# A minibinder against a Nocardioides phosphotransferase

The target was a phosphotransferase from Nocardioides sp., possibly a single domain of it.

Target sequence: PWRQGSPDGPLDVVWTTAALGRLHAAEPPPGLPPWLPRVGPDFAETVAALARQDWGPGPFAAPARDAVRAHLADLERWTRRYHHLAGAARSRAWVATHGEPDSGNQLLTPQGRLLVDWESLTLAPAELDLRTLLAAGSPTAVDPEMVELFDLEWRLDEISEYAAWFAAPHTGTADDEIAFGGLLEELDR

Starting binder sequence: MFEELKERVDKFSEEELDEPLRQMGLSPMAENLDKEEKRALLKFFLNLFKDSFEGFEEMLEEEEE

Here is the predicted structure of the unmutated complex.
Amino acid sequence: PWRQGSPDGPLDVVWTTAALGRLHAAEPPPGLPPWLPRVGPDFAETVAALARQDWGPGPFAAPARDAVRAHLADLERWTRRYHHLAGAARSRAWVATHGEPDSGNQLLTPQGRLLVDWESLTLAPAELDLRTLLAAGSPTAVDPEMVELFDLEWRLDEISEYAAWFAAPHTGTADDEIAFGGLLEELDR
Amino acid sequence: MFEELKERVDKFSEEELDEPLRQMGLSPMAENLDKEEKRALLKFFLNLFKDSFEGFEEMLEEEEE
């Protein structure tokens, strides 16, 4: 039967690589917003200030705060590297990017597969769309500095989101456990 | 049919442009676009879908030979 919404199963790397190749090769229409860094220059100071407050209540409050505190110097270093790379991005080619081209934003139709949910469309280096494909085995040639830029953006965004999650009240649900694992994963990468 | 659709889009009112853009998730961005920029954006997507669909069909035809 025909399906709508998220496609079943793992990412179709071959199809997705080809679809993004067509997108990135197309001349962008006028008026697209350019990508702007999502992480500010004061990010590390903001997280450090949060880590000085009491967190919770909740079973992950103390261990999450301790983990963030243990990485404050890393956050400073990662933020500086991120902004250096954001500066370097200005000299790269910028193309229309989907922004979230994983299997959750692909629709199988009777006429074929389509990229959907274009709410993150932006002008950016193509690597914005490609970093997760590389992890899945795509052979697409990329600029490793731009891959690092967008990996750092993802990592710093996730750390901020999870720090706020555990600074707020929580009760130890399965979702809390997944989020705590995610925080540790991003801090320890 | 694709060329006919592009000709139809050339005649769309702004309301007619807004609805497909909304369906694609582009309403917030479109609020910052004028009518002709909306038209260009919609045409960009029509061309994009045609190229992707045509490439897929060509790949399948080559495999059948």
């Amino acid at each position: 039967p025909w399906r709508q919404g998220s496609p079943d199963g793992p990412l179709d790397v071959v199809w997705t690589t080809a679809a993004l190749g067509r997108l990135h090769a197309a001349e962008p229409p006028p008026g697209l917003p350019p990508w702007l860094p999502r992480v500010g220059p004061d990010f590390a100071e903001t997280v450090a200030a949060l880590a000085r407050q009491d967190w919770g209540p909740g079973p992950f409050a103390a261990p999450a705060r301790d983990a963030v505190r243990a990485h404050l110097a890393d956050l400073e270093r990662w933020t500086r590297r991120y902004h250096h790379l954001a500066g370097a991005a200005r000299s790269r080619a910028w193309v229309a990017t989907h922004g979230e081209p994983d299997s959750g934003n692909q629709l199988l139709t009777p006429q074929g597969r389509l990229l959907v949910d274009w709410e993150s469309l932006t002008l950016a280096p193509a690597e914005l769309d490609l970093r997760t494909l590389l992890a899945a085995g795509s052979p697409t040639a990329v600029d490793p500095e731009m891959v690092e830029l967008f990996d750092l953006e993802w990592r710093l965004d996730e750390i901020s989101e999870y720090a706020a999650w555990f600074a707020a009240p929580h009760t130890g649900t399965a979702d809390d456990e997944i989020a705590f694992g995610g925080l540790l994963e991003e801090l320890d990468r | 049919m694709f060329e006919e659709l592009k000709e139809r889009v050339d005649k769309f009112s702004e309301e007619e442009l807004d609805e497909p853009l909304r369906q694609m998730g582009l309403s917030p961005m479109a609020e910052n676009l004028d009518k002709e920029e909306k038209r260009a954006l919609l045409k960009f997507f029509l061309n994009l879908f045609k190229d992707s669909f045509e490439g897929f069909e060509e790949m399948l035809e080559e495999e059948e030979e």

All structures and outcomes described here came from model predictions, and none from experiment.

## Helices 3 and 4 around target W118

The first mutant, L33R/F45Y/D51E, was compared with the starting design, the initial reference. Binder loop residue L33 had touched target G31; in helix 4, F45 had rested against target W118 and L121, and D51 had grazed target R22. Predicted binding was much weaker. R33 and Y45 hydrogen-bonded to the target backbone at P30 and L115, but the binder shifted, and its M24 lost hold of target W118. The new polar bonds apparently could not repay the disturbed hydrophobic packing.

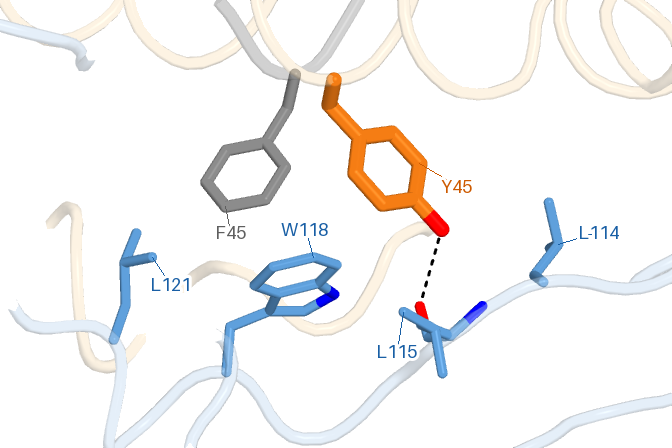
F45Y beside target L114, L115, W118 and L121, with the old side chain gray, the new one orange and the target's residues blue. Only one of the repeated predictions is pictured each time, with dashes for its possible hydrogen bonds; a bond that most other predictions lack is treated as absent in the text.

In L26F/L48E/D51P, binder L26 of helix 3 had lain against target W118 and L121, L48 of helix 4 against target R22, L23 and W118, and D51 near target R22. This mutant was far inferior by the score. F26 kept the leucine's partners in a shifted pose, whereas E48 reached only target A26. A carboxylate probably suited that largely nonpolar site poorly, and P51 may have distorted the helix.

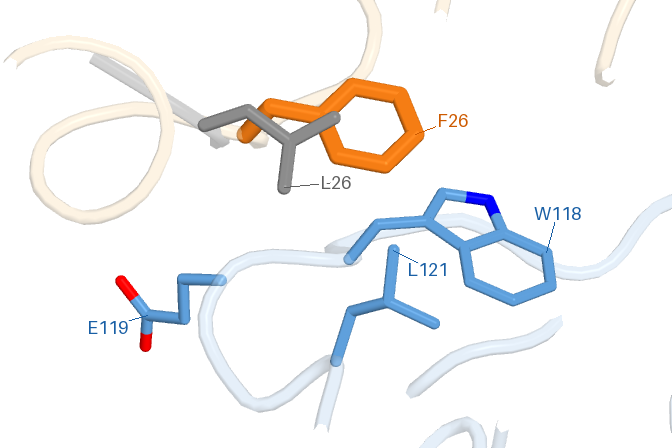
L26F with target W118, E119 and L121.

F44W/N47Y/S52D lay entirely in helix 4. Binder F44 had contacted target L23, A26 and P29, N47 had no lasting partner, and S52 had brushed target R22. The combination was predicted to be helpful and became the reference. The binder repositioned, and W44 spanned target L23, P29, W118 and L121. D52 formed a salt bridge with target R22, a hydrogen bond to W15 and a backbone bond to R113, while Y47 found no partner. The broader ring and the complementary charge were both plausible contributors.

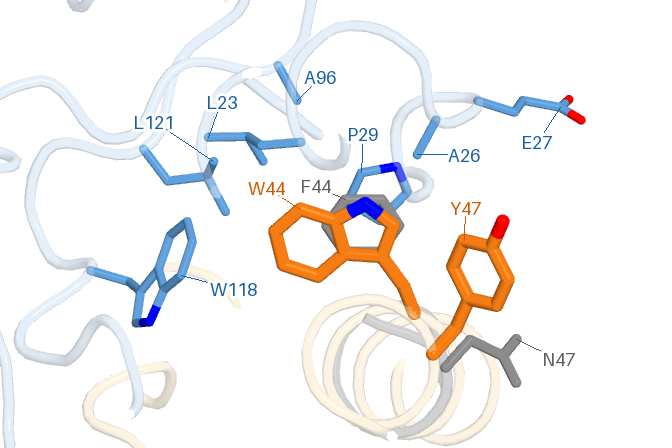
F44W/N47Y, with target residues including L23, P29, W118 and L121.

## The binder face around target L114

F49A/F53I/M59L replaced binder F49, which had sat in helix 4 against target W15, L114, L115 and W118; F53, a loop residue against target W2, Q111, G112 and L114; and M59, in helix 5 against target W2. A large predicted loss followed. The pose moved, and none of the replacements held a steady contact, suggesting that they were too short to cover this surface.

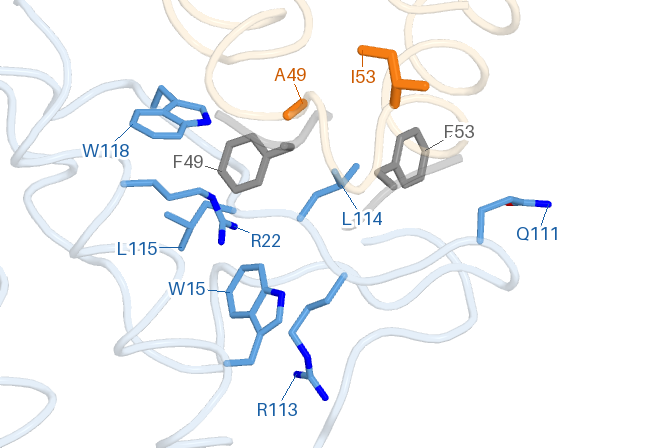
F49A/F53I, with target residues including W15, Q111, L114, L115 and W118.

L33I/F53K changed binder L33, now only skimming target P30 and G31, and again the F53 ring beside target W2 and L114. The mutant was a much poorer predicted binder. I33 remained marginal, and K53 made no stable contact. Losing the ring seemed the likelier cause, since a flexible, charged lysine offers no comparable flat surface.

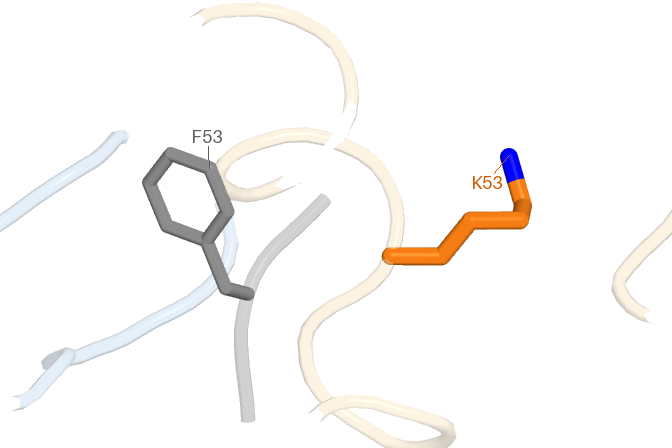
F53K, with the old binder laid onto the new pose and no target residue near enough to be drawn.

Before F45L/E58Q/M59Q, binder F45 had bridged target L114 and W118, while in helix 5 E58 had grazed target P1 and M59 had touched target W2. These edits were predicted to be very harmful. L45 retained only W118, and neither glutamine engaged the target. Binder M24 gained backbone bonds, but these apparently did not offset the thinner nonpolar contact.

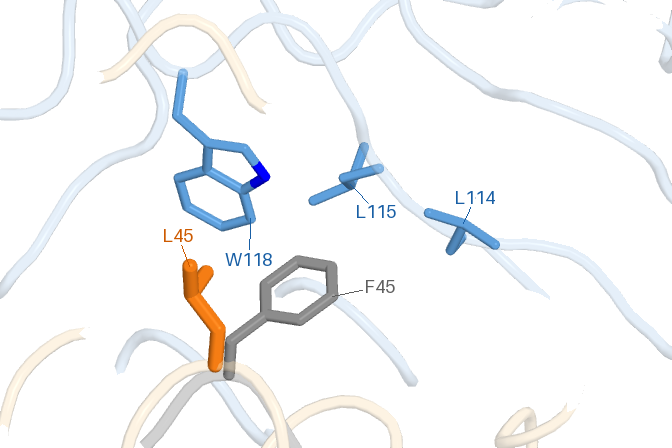
F45L with target L114, L115 and W118.

## From the target's P30 loop to L114

M24V/L41W altered binder M24 of helix 2, loosely adjacent to target V116, D117 and W118, and L41 of helix 4, which had touched only target P29. Predicted binding was stronger, and this mutant became the reference. W41 spread over target P29, P30, L32 and L121 and hydrogen-bonded to the P30 backbone; V24 made a backbone bond with target D117. Tryptophan probably suited this proline-rich loop by offering both a wide nonpolar face and an NH donor, although its effect was not separated from that of V24.

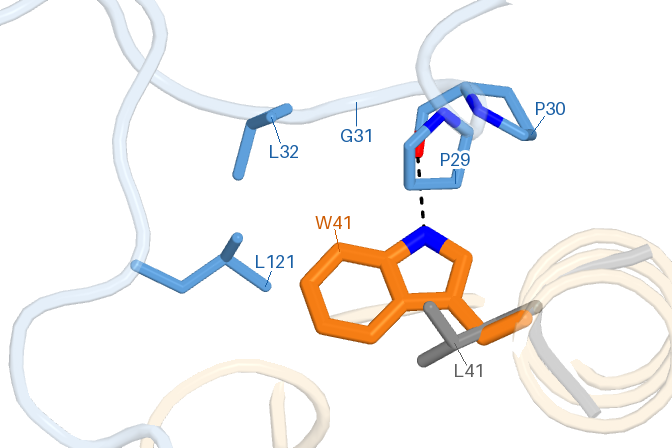
L41W with target P29, P30, G31, L32 and L121.

In M29L/F49A, binder M29 of helix 3 had reached target P33, E119 and L121, and F49 had occupied the patch of target W15, L114, L115 and W118. The result was inferior by the score. L29 kept only L121, and A49 scarcely met L114. Both replacements probably lacked the necessary reach.

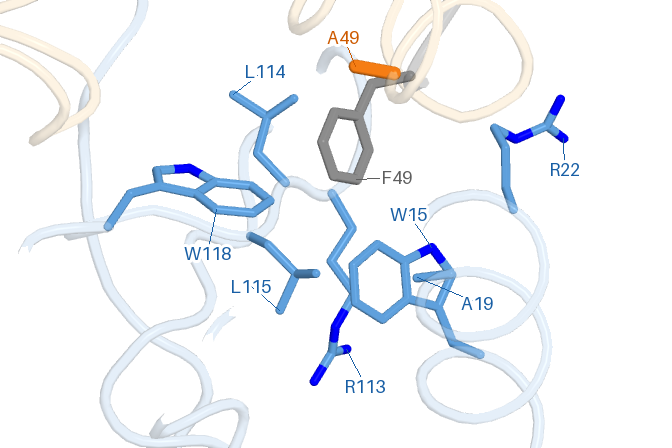
F49A, with target residues including W15, L114, L115 and W118.

F49A/F53I removed the two binder rings that shared target L114, with F49 also contacting target W15 and W118, and F53 target W2 and Q111. It too was a poorer predicted binder. A49 just brushed L114, and I53 was disengaged, despite new backbone bonds from binder V24 and G25. Because M59 was intact here, the result strengthened the inference that the rings themselves mattered.

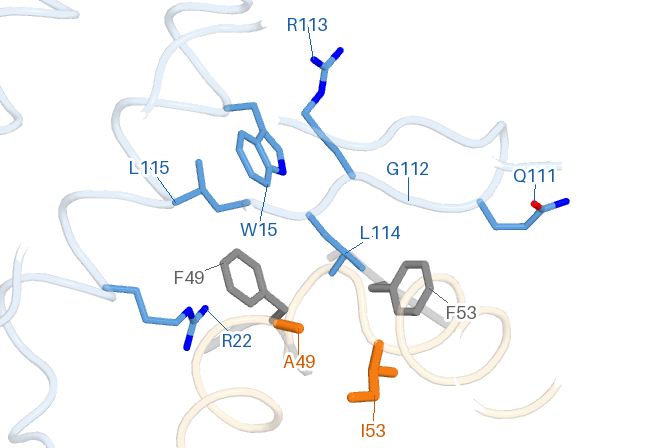
F49A/F53I, with target residues including W15, Q111, G112, L114 and L115.

## The binder's loops and adjoining helices

E54Q/E58K concerned binder loop residue E54, whose backbone had bonded to target Q111, and E58, at the fringe of target P1 and W2. The pair was predicted to be harmless, with no clear gain, and the reference stayed. Q54 preserved the backbone bond, and K58 had no steady partner. Neither acidic side chain appeared to contribute much.

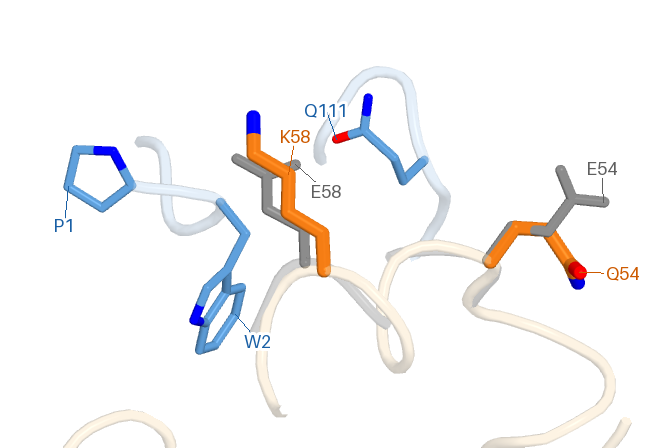
E54Q/E58K with target P1, W2 and Q111.

G25R/W44L/E58F involved binder G25, a loop residue backbone-bonded to target W118; W44, set among target L23, P29, W118 and L121; and E58, near target P1 and W2. Predicted binding fell sharply. R25 gained a salt bridge with target D117 and F58 met target Q111, but L44 retained only P29. The space left by the tryptophan probably outweighed these additions.

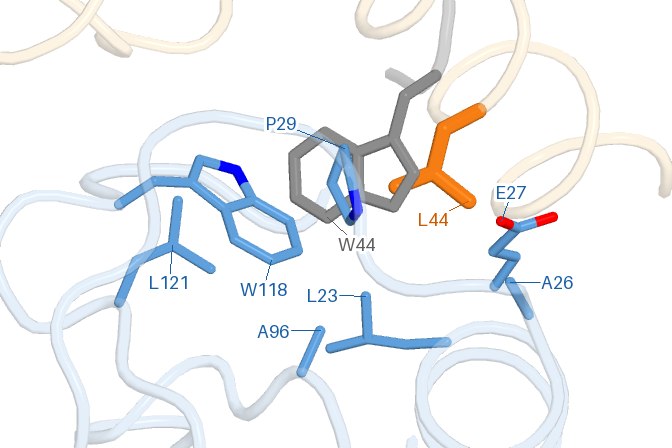
W44L, with target residues including L23, P29, W118 and L121.

In F12W/G55A/M59L, binder loop residue F12 had no regular target contact, loop residue G55 had skirted target W2 and Q111, and M59 had leaned on target W2. The mutant was far inferior by the score. W12 stayed clear of the target, A55 pressed against target Q111, G112 and L114, and L59 moved to target L107. Binder F53 lost W2 and Q111, so the added methyl group may have crowded the ring or altered its loop.

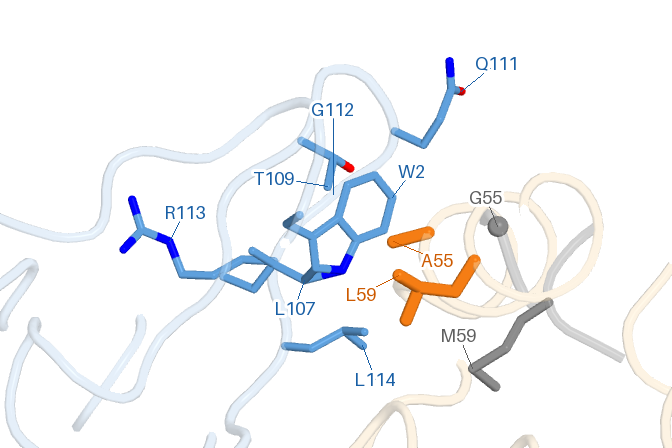
G55A/M59L, with target residues including W2, L107, Q111, G112 and L114.

G25E/F45R replaced the binder glycine bonded to the backbone of target W118 and the binder ring between target L114 and W118. The predicted loss was large. E25 hydrogen-bonded to the backbone of target D117 but lay near its negative charge, while R45 approached target R3. Like-charge repulsion at both sites probably compounded the missing aromatic contact.

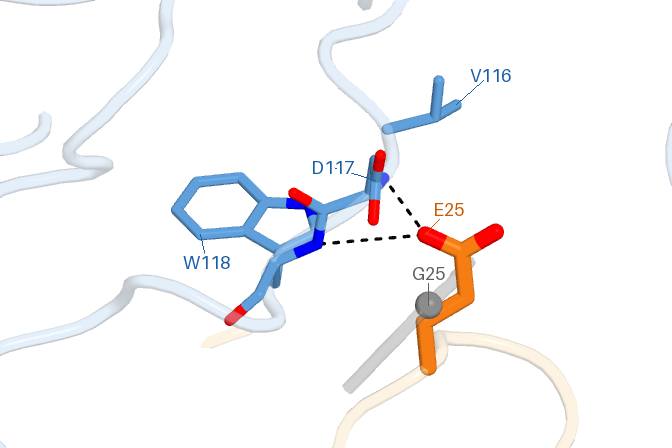
G25E with target V116, D117 and W118.

F49V/E58R returned to binder F49, against target W15, L114, L115 and W118, and to E58, beside target P1 and W2. Predicted binding was much weaker. V49 only grazed target L114 and R58 target Q111, and the backbone bonds of binder V24 and G25 disappeared. Since position 58 had tolerated lysine, valine was the likelier cause: like alanine, it was nonpolar but small.

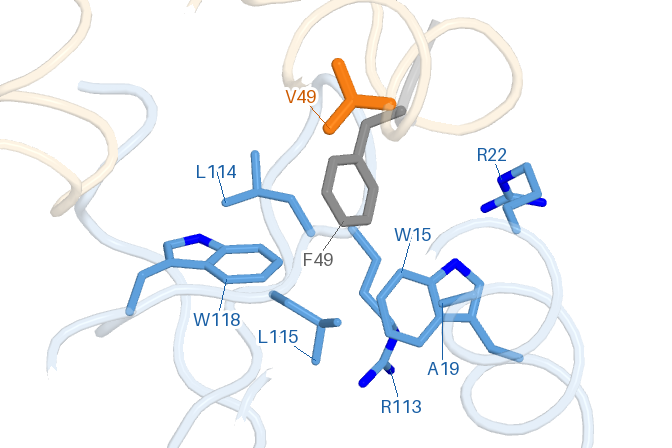
F49V, with target residues including W15, L114, L115 and W118.

F53T/E54F changed binder F53, against target W2, Q111, G112 and L114, and E54, backbone-bonded to target Q111. The edits were predicted to be harmful. T53 held no contact, and F54 touched Q111 without the backbone bond. A ring one position along apparently could not stand in for F53.

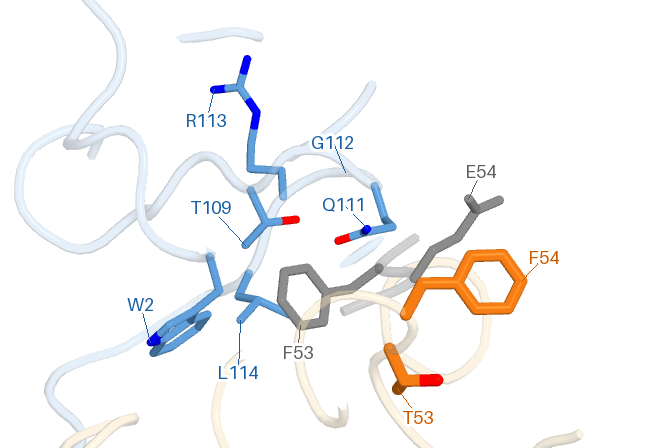
F53T/E54F, with target residues including W2, Q111, G112 and L114.

## What the predictions favored at this interface

The best design carried M24V/L41W/F44W/N47Y/S52D. It was a far better predicted binder than the starting design, with a confidently modelled interface.

Final binder sequence: MFEELKERVDKFSEEELDEPLRQVGLSPMAENLDKEEKRAWLKWFLYLFKDDFEGFEEMLEEEEE

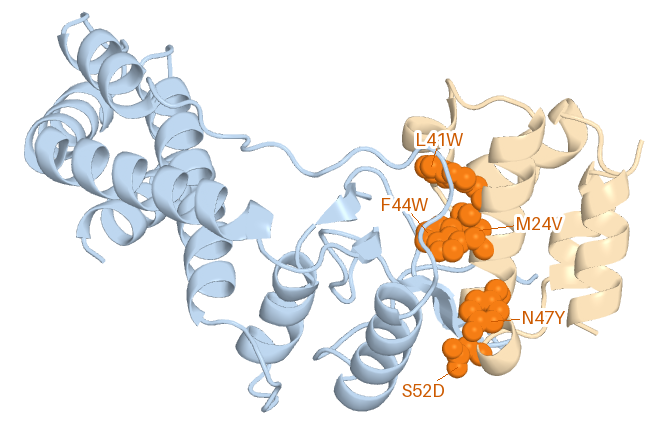
The final complex, with the target pale blue, the binder pale orange and side chains that differ from the start as orange spheres.

Every mutant combined several edits, so preferences at individual positions remained inferences. The predictions favored large aromatic side chains along binder helix 4 and the following loop: W41 over the target's P29–L32 segment, W44 between target L23, P29, W118 and L121, and phenylalanines at 45, 49 and 53 around target L114. Nonpolar binder L26, M29, L48 and M59 extended this surface. An aspartate at binder position 52 complemented target R22 and W15, and the binder backbone at 24, 25 and 54 bonded to target D117, W118 and Q111.

The predictions disfavored mutants that shrank the aromatic side chains, placed charges at binder positions 45, 48 or 53, or replaced binder G25 or G55. Polar substitutions at binder 54 and 58 were tolerated, but in the mutants tried, new peripheral hydrogen bonds and salt bridges did not compensate for lost aromatic packing.